User: The target is an HTH cro/C1-type domain-containing protein from Azospirillum.

Target sequence: MADTRTITTLLAAGGRRLLVGWSDGIEHDLDLSGRAEAPPDDSAFAQAEAGPDGVRWPAGGLLTAAELWDLGLAQAADRLVGWRSGHHLTQTQACAILGITDRMLRNYEKRAYPIPRSILLALDGYDARLGLPVRPAPERSGTPARS

Starting antibody Fv, with heavy (HC) and light (LC) chains each numbered sequentially: VH: EVKLEESGGGLVQPGGSMKLSCAASGFAFGVVIMDWVRQSPEKGLEWVAEIGPSSTGIAIHYAESVKGRFTVSRDDSKSSVYLQMNSLRAEDTGIYYCSGYSFGYWGQGTLVTVSA VL: QVVLTQSPGIMSASPGEKVTITCSASSSVSEMYWFQQKPGTSPKLWIYSTNKLESGVPARFRGSGSGTSYSLTISRMEAEDAATYYCQQRNSYPFTFGGGTKLEIK

This is the structural model for those sequences.
């Protein structure tokens, strides 16, 4: 079960931002600035290589696929909670805006299920409609990572 | 600049009807949740009704004390929210505030007095 | 519905004094919201999600608590802080407010 999920896409962006696509269709936009395995230099960070074990940097270390998955769940949930609280919303009110059920929102926030890319984009869409800053679109900082 | 402006309050007899309006500007009205809150010396602040954005099937909630008597609605083309109040009672007397963005924006309030 | 009981109902504080206002819920809630209101004006959202200050709120304000017990603290009272403060729960509909705490300057 846990070992059937593989990394299918990888994009290293500046500031130790790593975009990871998984074989089940989940995409995570990771902040790795707190991880020693990820080099702080953008050129070294761009050398990220995806393999069956995870993502490796020649000038850094290895983050395993399991570690990247757990980081993705945690950071997406934290982003959703931060988005909801920053807009003063209850879970029920957030569901009314996002068009999902209360049960699904609770499961996302407690990290029981991965958050679909469409929901994460909807957070940005809401912020943009209100004239608030949104995360910049990812820009390639180097050659795509290879295994 | 965000502005919310309530109107339509006044004196009404028990059993009467009244419609409050709230005109909004300075924000993306169609995507935010709007609420009505009333205030009286006897009961303090009391949440009355909530209406969600139309894009997700408009969720509507009422305080138990007003269910069946009050109807909240919105017209996004006019950036306005409304409160239709029927079968008014003395305990409905108070200042009625329009609030938006989950109580982040407030109007000045409009006074409703229900008295014989 | 969740009943919120604020304490005290009225209090006075001298400039520079630490002020604590409490809000007790009849059943557990996940977070608390606080509003400031001055006479003749609308309520203003002051603290959201228990401990987060709304934009423009001075850093001397702090929110804290969990479960059934929440508080608003002013580290050093200033004259402009004289107002009525209300707590609000949004854990379930109907949303409810506390009865308010009127804070006066000595």
């Amino acid at each position: 079960m846990a070992d059937t999920r593989t990394i299918t896409t990888l994009l290293a962006a500046g500031g130790r931002r790593l975009l990871v696509g998984w074989s089940d269709g989940i995409e995570h936009d990771l902040d790795l600035s707190g991880r020693a395995e990820a080099p702080p230099d953008d050129s070294a960070f761009a050398q990220a290589e995806a393999g069956p074990d995870g993502v490796r940097w020649p000038a850094g270390g290895l983050l395993t696929a399991a570690e990247l998955w757990d980081l993705g769940l945690a950071q997406a949930a934290d982003r959703l909670v931060g988005w909801r609280s920053g807009h003063h919303l209850t879970q029920t009110q957030a569901c009314a805006i996002l068009g999902i059920t209360d049960r699904m929102l609770r499961n996302y926030e407690k990290r029981a299920y991965p958050i679909p890319r469409s929901i994460l984009l909807a957070l940005d869409g809401y912020d943009a409609r209100l004239g608030l800053p949104v995360r910049p679109a990812p820009e390639r900082s180097g050659t795509p990572a290879r295994s | 600049e965000v502005k919310l402006e309530e109107s339509g309050g006044g004196l009404v007899q028990p059993g009467g009807s009244m419609k409050l309006s709230c005109a909004a500007s300075g924000f993306a009205f169609g995507v935010v949740i709007m609420d009505w809150v009333r205030q009286s010396p006897e009961k303090g602040l009391e949440w009355v009704a909530e209406i969600g954005p139309s894009s997700t099937g408009i969720a509507i909630h009422y305080a138990e004390s007003v269910k069946g008597r009050f109807t909240v609605s919105r017209d996004d083309s006019k950036s306005s929210v409304y409160l239709q109040m029927n079968s008014l009672r003395a305990e409905d007397t108070g200042i009625y505030y329009c609030s938006g963005y989950s109580f982040g924006y407030w109007g000045q309030g409009t006074l409703v007095t229900v008295s014989a | 519905q969740v009943v919120l009981t604020q304490s005290p109902g009225i209090m006075s504080a001298s400039p520079g004094e630490k002020v604590t206002i409490t809000c007790s819920a009849s059943s557990s809630v996940s977070e608390m919201y606080w509003f400031q209101q001055k006479p003749g004006t609308s309520p203003k959202l002051w603290i959201y999600s228990t401990n987060k200050l709304e934009s423009g709120v001075p850093a001397r304000f702090r929110g804290s608590g969990s479960g059934t017990s929440y508080s608003l603290t002013i580290s050093r009272m200033e004259a402009e802080d004289a107002a009525t403060y209300y707590c609000q729960q949004r854990n379930s509909y109907p949303f409810t407010f506390g009865g308010g705490t009127k804070l006066e300057i000595k």

Reply: All structures and binding changes here are computed rather than measured, and reflect how a model rates each variant's interface.

User: HC Ile33 rests against the target's Gln93 and Ile97. What does I33V do?

Reply: Predicted binding is weaker. The model cannot place this mutant reliably, so its contacts are unknown, though valine may be too short to fill the space. Ile33 stays.

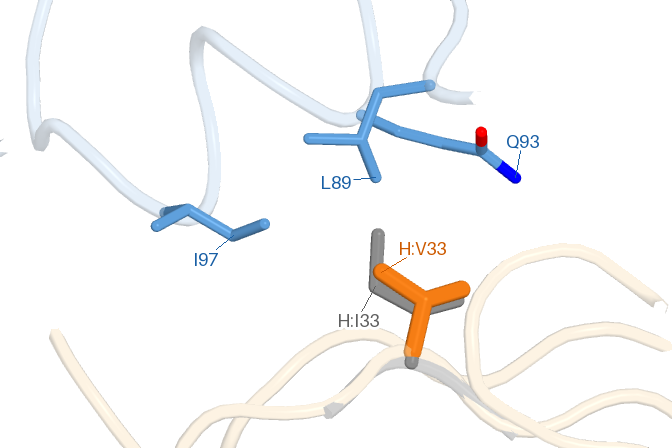
HC I33V near target Leu89, Gln93 and Ile97, with the old side chain gray, the new one orange and target residues blue. Throughout, dashed lines are the polar contacts of just the one model drawn; the text goes by what most predictions agree on, which may be fewer bonds.

User: What about HC S102N? The serine touches target His88 and hydrogen-bonds to Gln93.

Reply: It strengthens predicted binding and becomes the parent sequence. Asparagine keeps both contacts and adds a hydrogen bond to the backbone of target His87. Its longer amide probably bridges polar groups that serine cannot span.

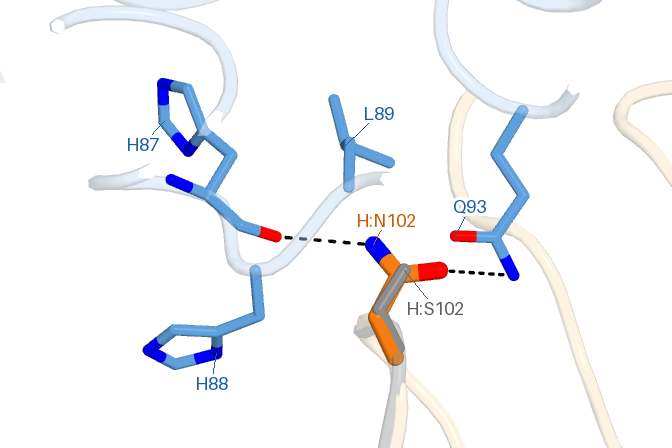
HC S102N with target His87, His88, Leu89 and Gln93.

User: LC Glu54 hydrogen-bonds to target His88. How does E54Q fare?

Reply: The mutant is predicted to bind more weakly, so Glu54 stays. Glutamine still makes the bond, which suggests that a negatively charged partner suits this histidine better than a neutral one.

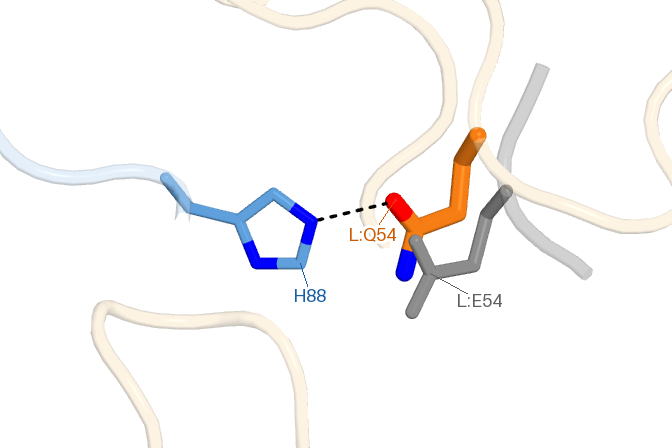
LC E54Q beside target His88.

User: HC Tyr101 hydrogen-bonds to target His87 and lies against His87, His88 and Leu130. What happens with Y101F?

Reply: Predicted binding weakens, and the parent sequence is unchanged. Phenylalanine keeps Leu130 and bonds to His88 through its backbone, but loses His87. HC Asn102 also shifts its backbone-directed bond from target His87 to His88. A wholly nonpolar ring may be a poor neighbor for His87.

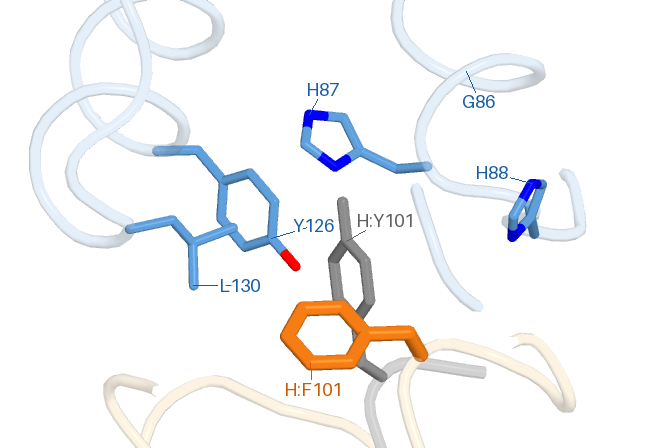
HC Y101F among target His87, His88, Tyr126 and Leu130.

User: And HC Y101F together with LC S49L, where the serine only grazes target Ser85?

Reply: Predicted binding is far weaker, and the pair is dropped. There is no dependable pose to read contacts from. Since Y101F alone costs less, the leucine probably adds to the loss.

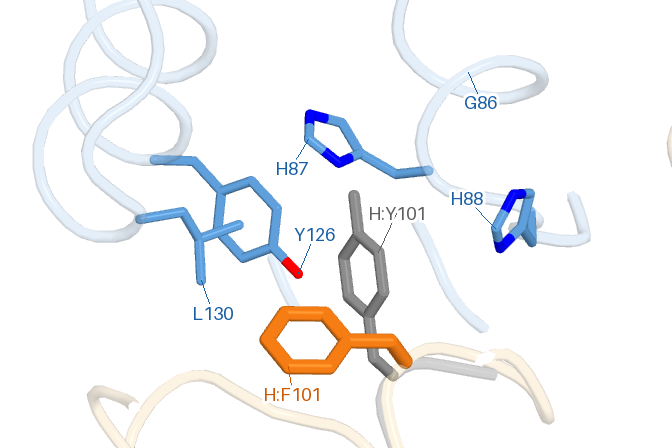
HC Y101F overlaid on the parent's pose, near target His87, His88 and Leu130.

User: Take HC I33Y, T56V and Y101H together. In the parent sequence, Ile33 touches target Gln93, Thr56 touches Ala96 and bonds to its backbone, and Tyr101 has its contacts with His87, His88 and Leu130.

Reply: Stronger binding is predicted, and all three enter the parent sequence. Tyr33 covers target Leu89 as well as Gln93, Val56 trades the hydrogen bond for packing on Ala96 and Ile97, and His101 leans on His87. HC Val31 also gains a backbone hydrogen bond to target Tyr126. Fuller coverage of the hydrophobic surface may help, but no single mutation can be credited.

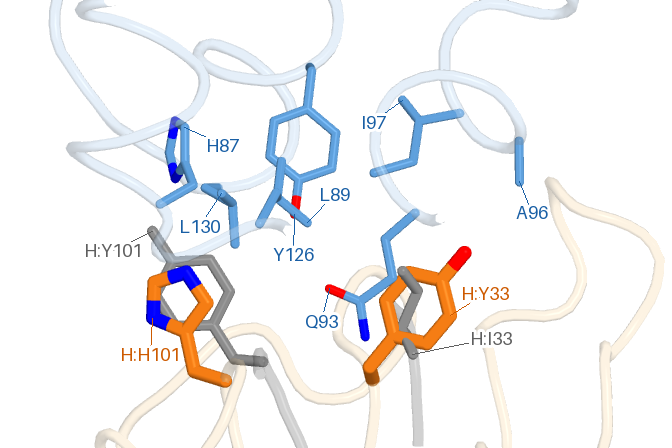
HC Y101H and I33Y with target His87, Leu89, Gln93 and Ile97.

User: What of HC V31M, Y33N and N102T? Val31 meets target Tyr126, Arg129 and Leu130, and Tyr33 covers Leu89 and Gln93. Asn102 bonds to His87 and Gln93 while touching His88 and Leu89.

Reply: This combination weakens predicted binding and is not kept. Met31 preserves valine's contacts, but Asn33 hardly reaches the target, and Thr102 retains only His88. The lost packing and hydrogen bonds are plausible causes, though their shares cannot be separated.

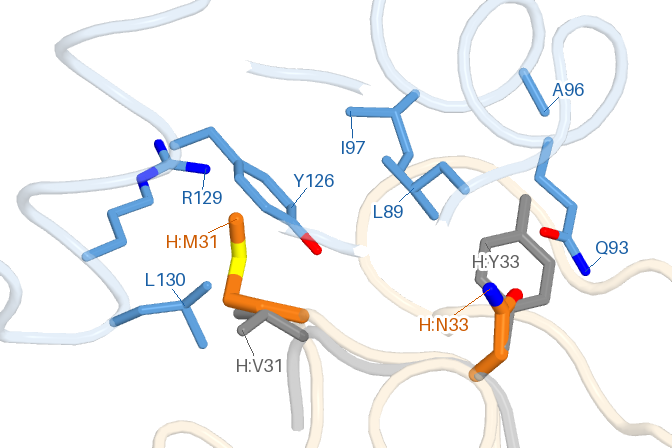
HC V31M and Y33N near target Leu89, Gln93, Tyr126, Arg129 and Leu130.

User: LC Tyr48, a framework residue, lies against target Ser85 and His88. What does Y48L do?

Reply: Predicted binding falls sharply, so Tyr48 stays. Leucine touches the same residues, and HC His101 even gains a backbone bond to target His88, so the contacts alone do not explain it. A flat aromatic ring may fit against the histidine better than a branched chain.

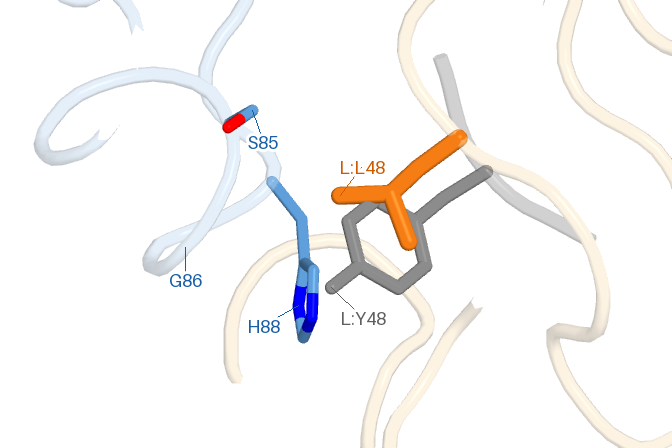
LC Y48L with target Ser85, Gly86 and His88.

User: How about HC A28I and V32Q with LC E54S? Ala28 sits on target Leu130, Val32 brushes it, and Glu54 bonds to His88.

Reply: The mutant has much weaker predicted binding and is set aside. Ile28 and Gln32 meet Leu130 much as before, but Ser54 has no lasting contact. HC His101 picks up target His88, while HC Val31 loses its Tyr126 bond and its Arg129 contact. Losing the glutamate fits the E54Q result, although the HC mutations may contribute.

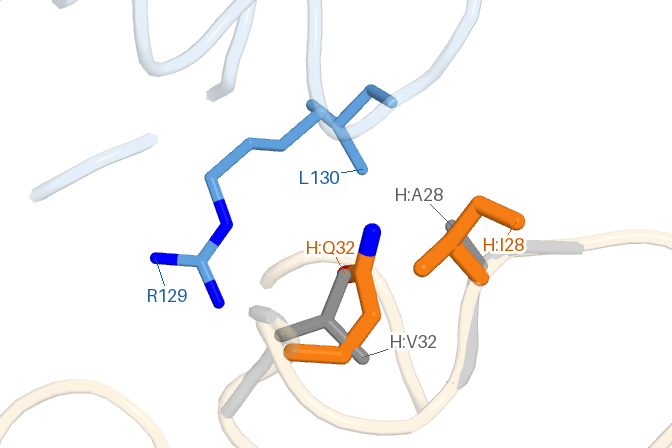
HC A28I and V32Q beside target Arg129 and Leu130.

User: What does LC S49L do alone, given serine's faint contact with target Ser85?

Reply: Binding is predicted to be far weaker, so Ser49 remains. Leucine packs against Ser85, yet the added contact brings no benefit. A bulky hydrophobic group may crowd this polar edge or disturb its own loop.

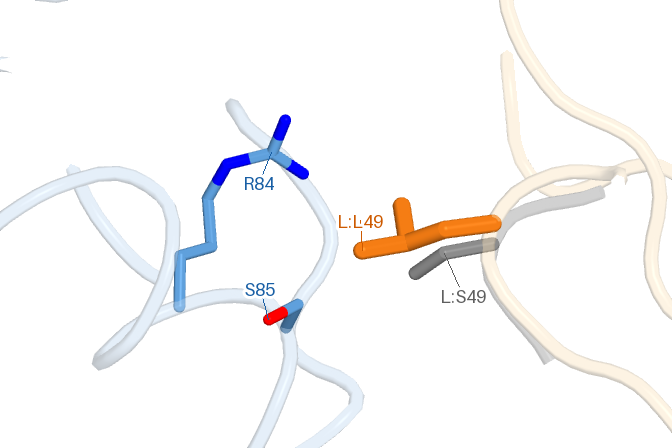
LC S49L near target Arg84 and Ser85.

User: Consider HC A28F and H101T with LC F95N. Ala28 touches target Leu130, His101 touches His87, and Phe95 skims Thr90 and Gln93.

Reply: Predicted binding is about the same, and the parent sequence stands. Phe28 reaches both Arg129 and Leu130, Thr101 only brushes His87 and His88, and Asn95 loses touch. HC Tyr33 and LC Arg90 gain hydrogen bonds to target Gln93, while HC Asn102 loses Leu89. Gains and losses may cancel.

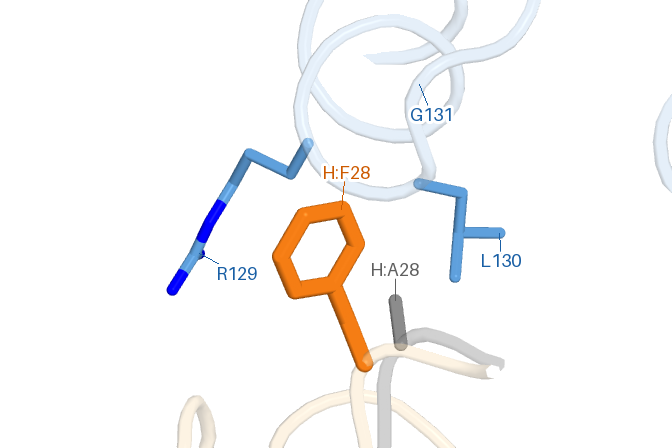
HC A28F with target Arg129, Leu130 and Gly131.

User: And LC F95Y, at that same light contact with target Thr90 and Gln93?

Reply: Predicted binding is stronger, and Tyr95 joins the parent sequence. It hydrogen-bonds to Gln93, probably because the ring holds the added hydroxyl within reach of the amide.

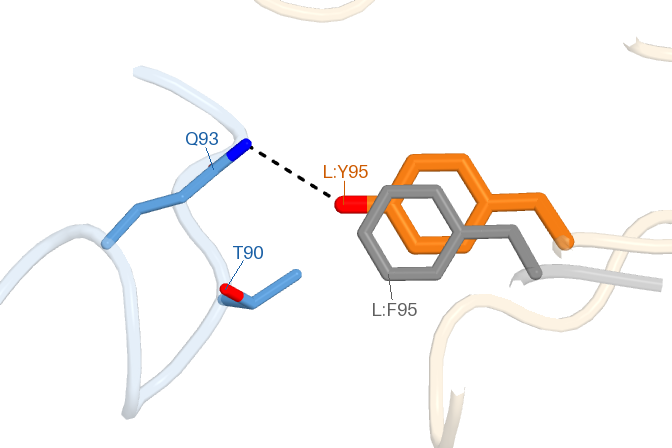
LC F95Y beside target Thr90 and Gln93.

User: Neither HC Gly30 nor HC Ser54 touches the target consistently. What do G30Y and S54V do?

Reply: Together they strengthen predicted binding, and both are carried forward. Tyr30 just reaches target Arg129, Val54 stays out of contact, and HC Val31 loses its bond to Tyr126. These contacts do not account for the gain, which might come from loop shape.

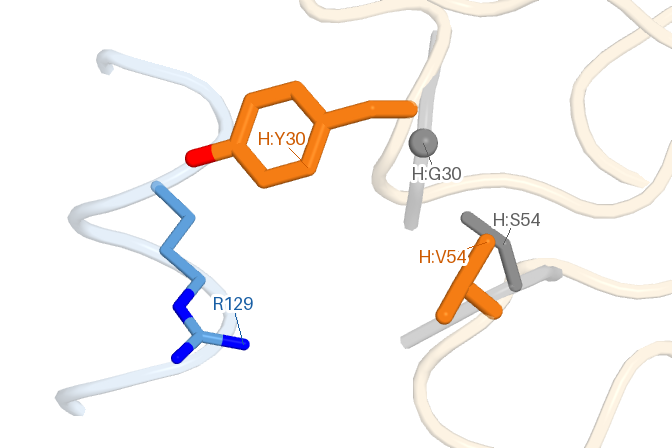
HC G30Y and S54V with target Arg129.

User: LC Tyr33 lightly touches target His88 and Leu89. What happens with Y33S?

Reply: Predicted binding is essentially unchanged, and Tyr33 is retained. Serine makes no persistent contact, and the salt bridge from LC Glu31 to target Arg84 disappears. Neither interaction appears decisive here.

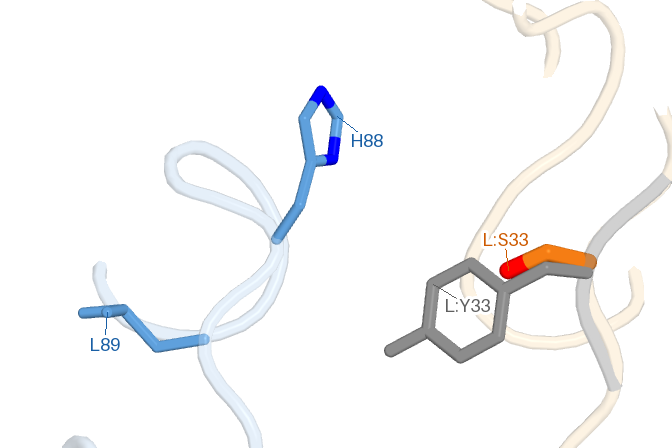
LC Y33S near target His88 and Leu89.

User: Which design is best overall?

Reply: It carries HC G30Y, I33Y, S54V, T56V, Y101H and S102N, plus LC F95Y. Its predicted binding is far stronger than the starting antibody's, and its interface is modelled with confidence.

Final sequence: VH: EVKLEESGGGLVQPGGSMKLSCAASGFAFYVVYMDWVRQSPEKGLEWVAEIGPVSVGIAIHYAESVKGRFTVSRDDSKSSVYLQMNSLRAEDTGIYYCSGHNFGYWGQGTLVTVSA VL: QVVLTQSPGIMSASPGEKVTITCSASSSVSEMYWFQQKPGTSPKLWIYSTNKLESGVPARFRGSGSGTSYSLTISRMEAEDAATYYCQQRNSYPYTFGGGTKLEIK

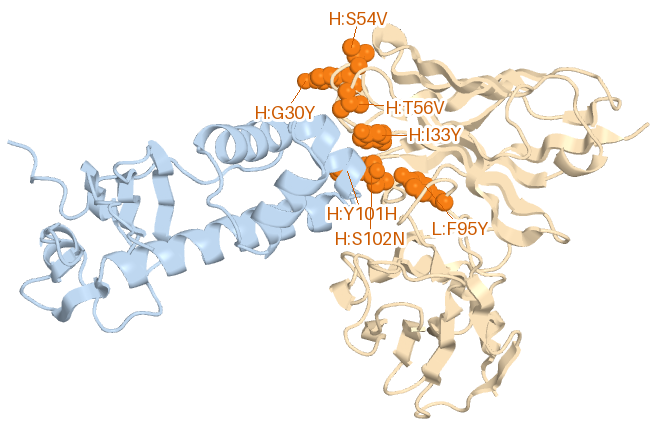
The final complex, with the target pale blue, the antibody pale orange and the mutated side chains as orange spheres.

User: What does this target want from a binder?

Reply: The predictions favor polar partners around target His87, His88 and Gln93. His88 is best served by aromatic LC Tyr48 and acidic LC Glu54, with LC Arg90 bonding to its backbone. HC Asn102 bridges the His87 backbone and Gln93, which also bonds to HC Glu50 and LC Tyr95. HC His101 supplies another polar partner for His87.

Around these sits hydrophobic packing: HC Tyr33 and Val56 cover target Leu89, Ala96 and Ile97, while HC Val31 meets Tyr126, Arg129 and Leu130. Both Tyr33 and Val56 are supported only as part of a combination.

The predictions disfavor shrinking HC 33, phenylalanine at HC 101 and removing the charge at LC 54. The largest losses from single mutations come from leucine in place of the ring at LC 48 or the small serine at LC 49.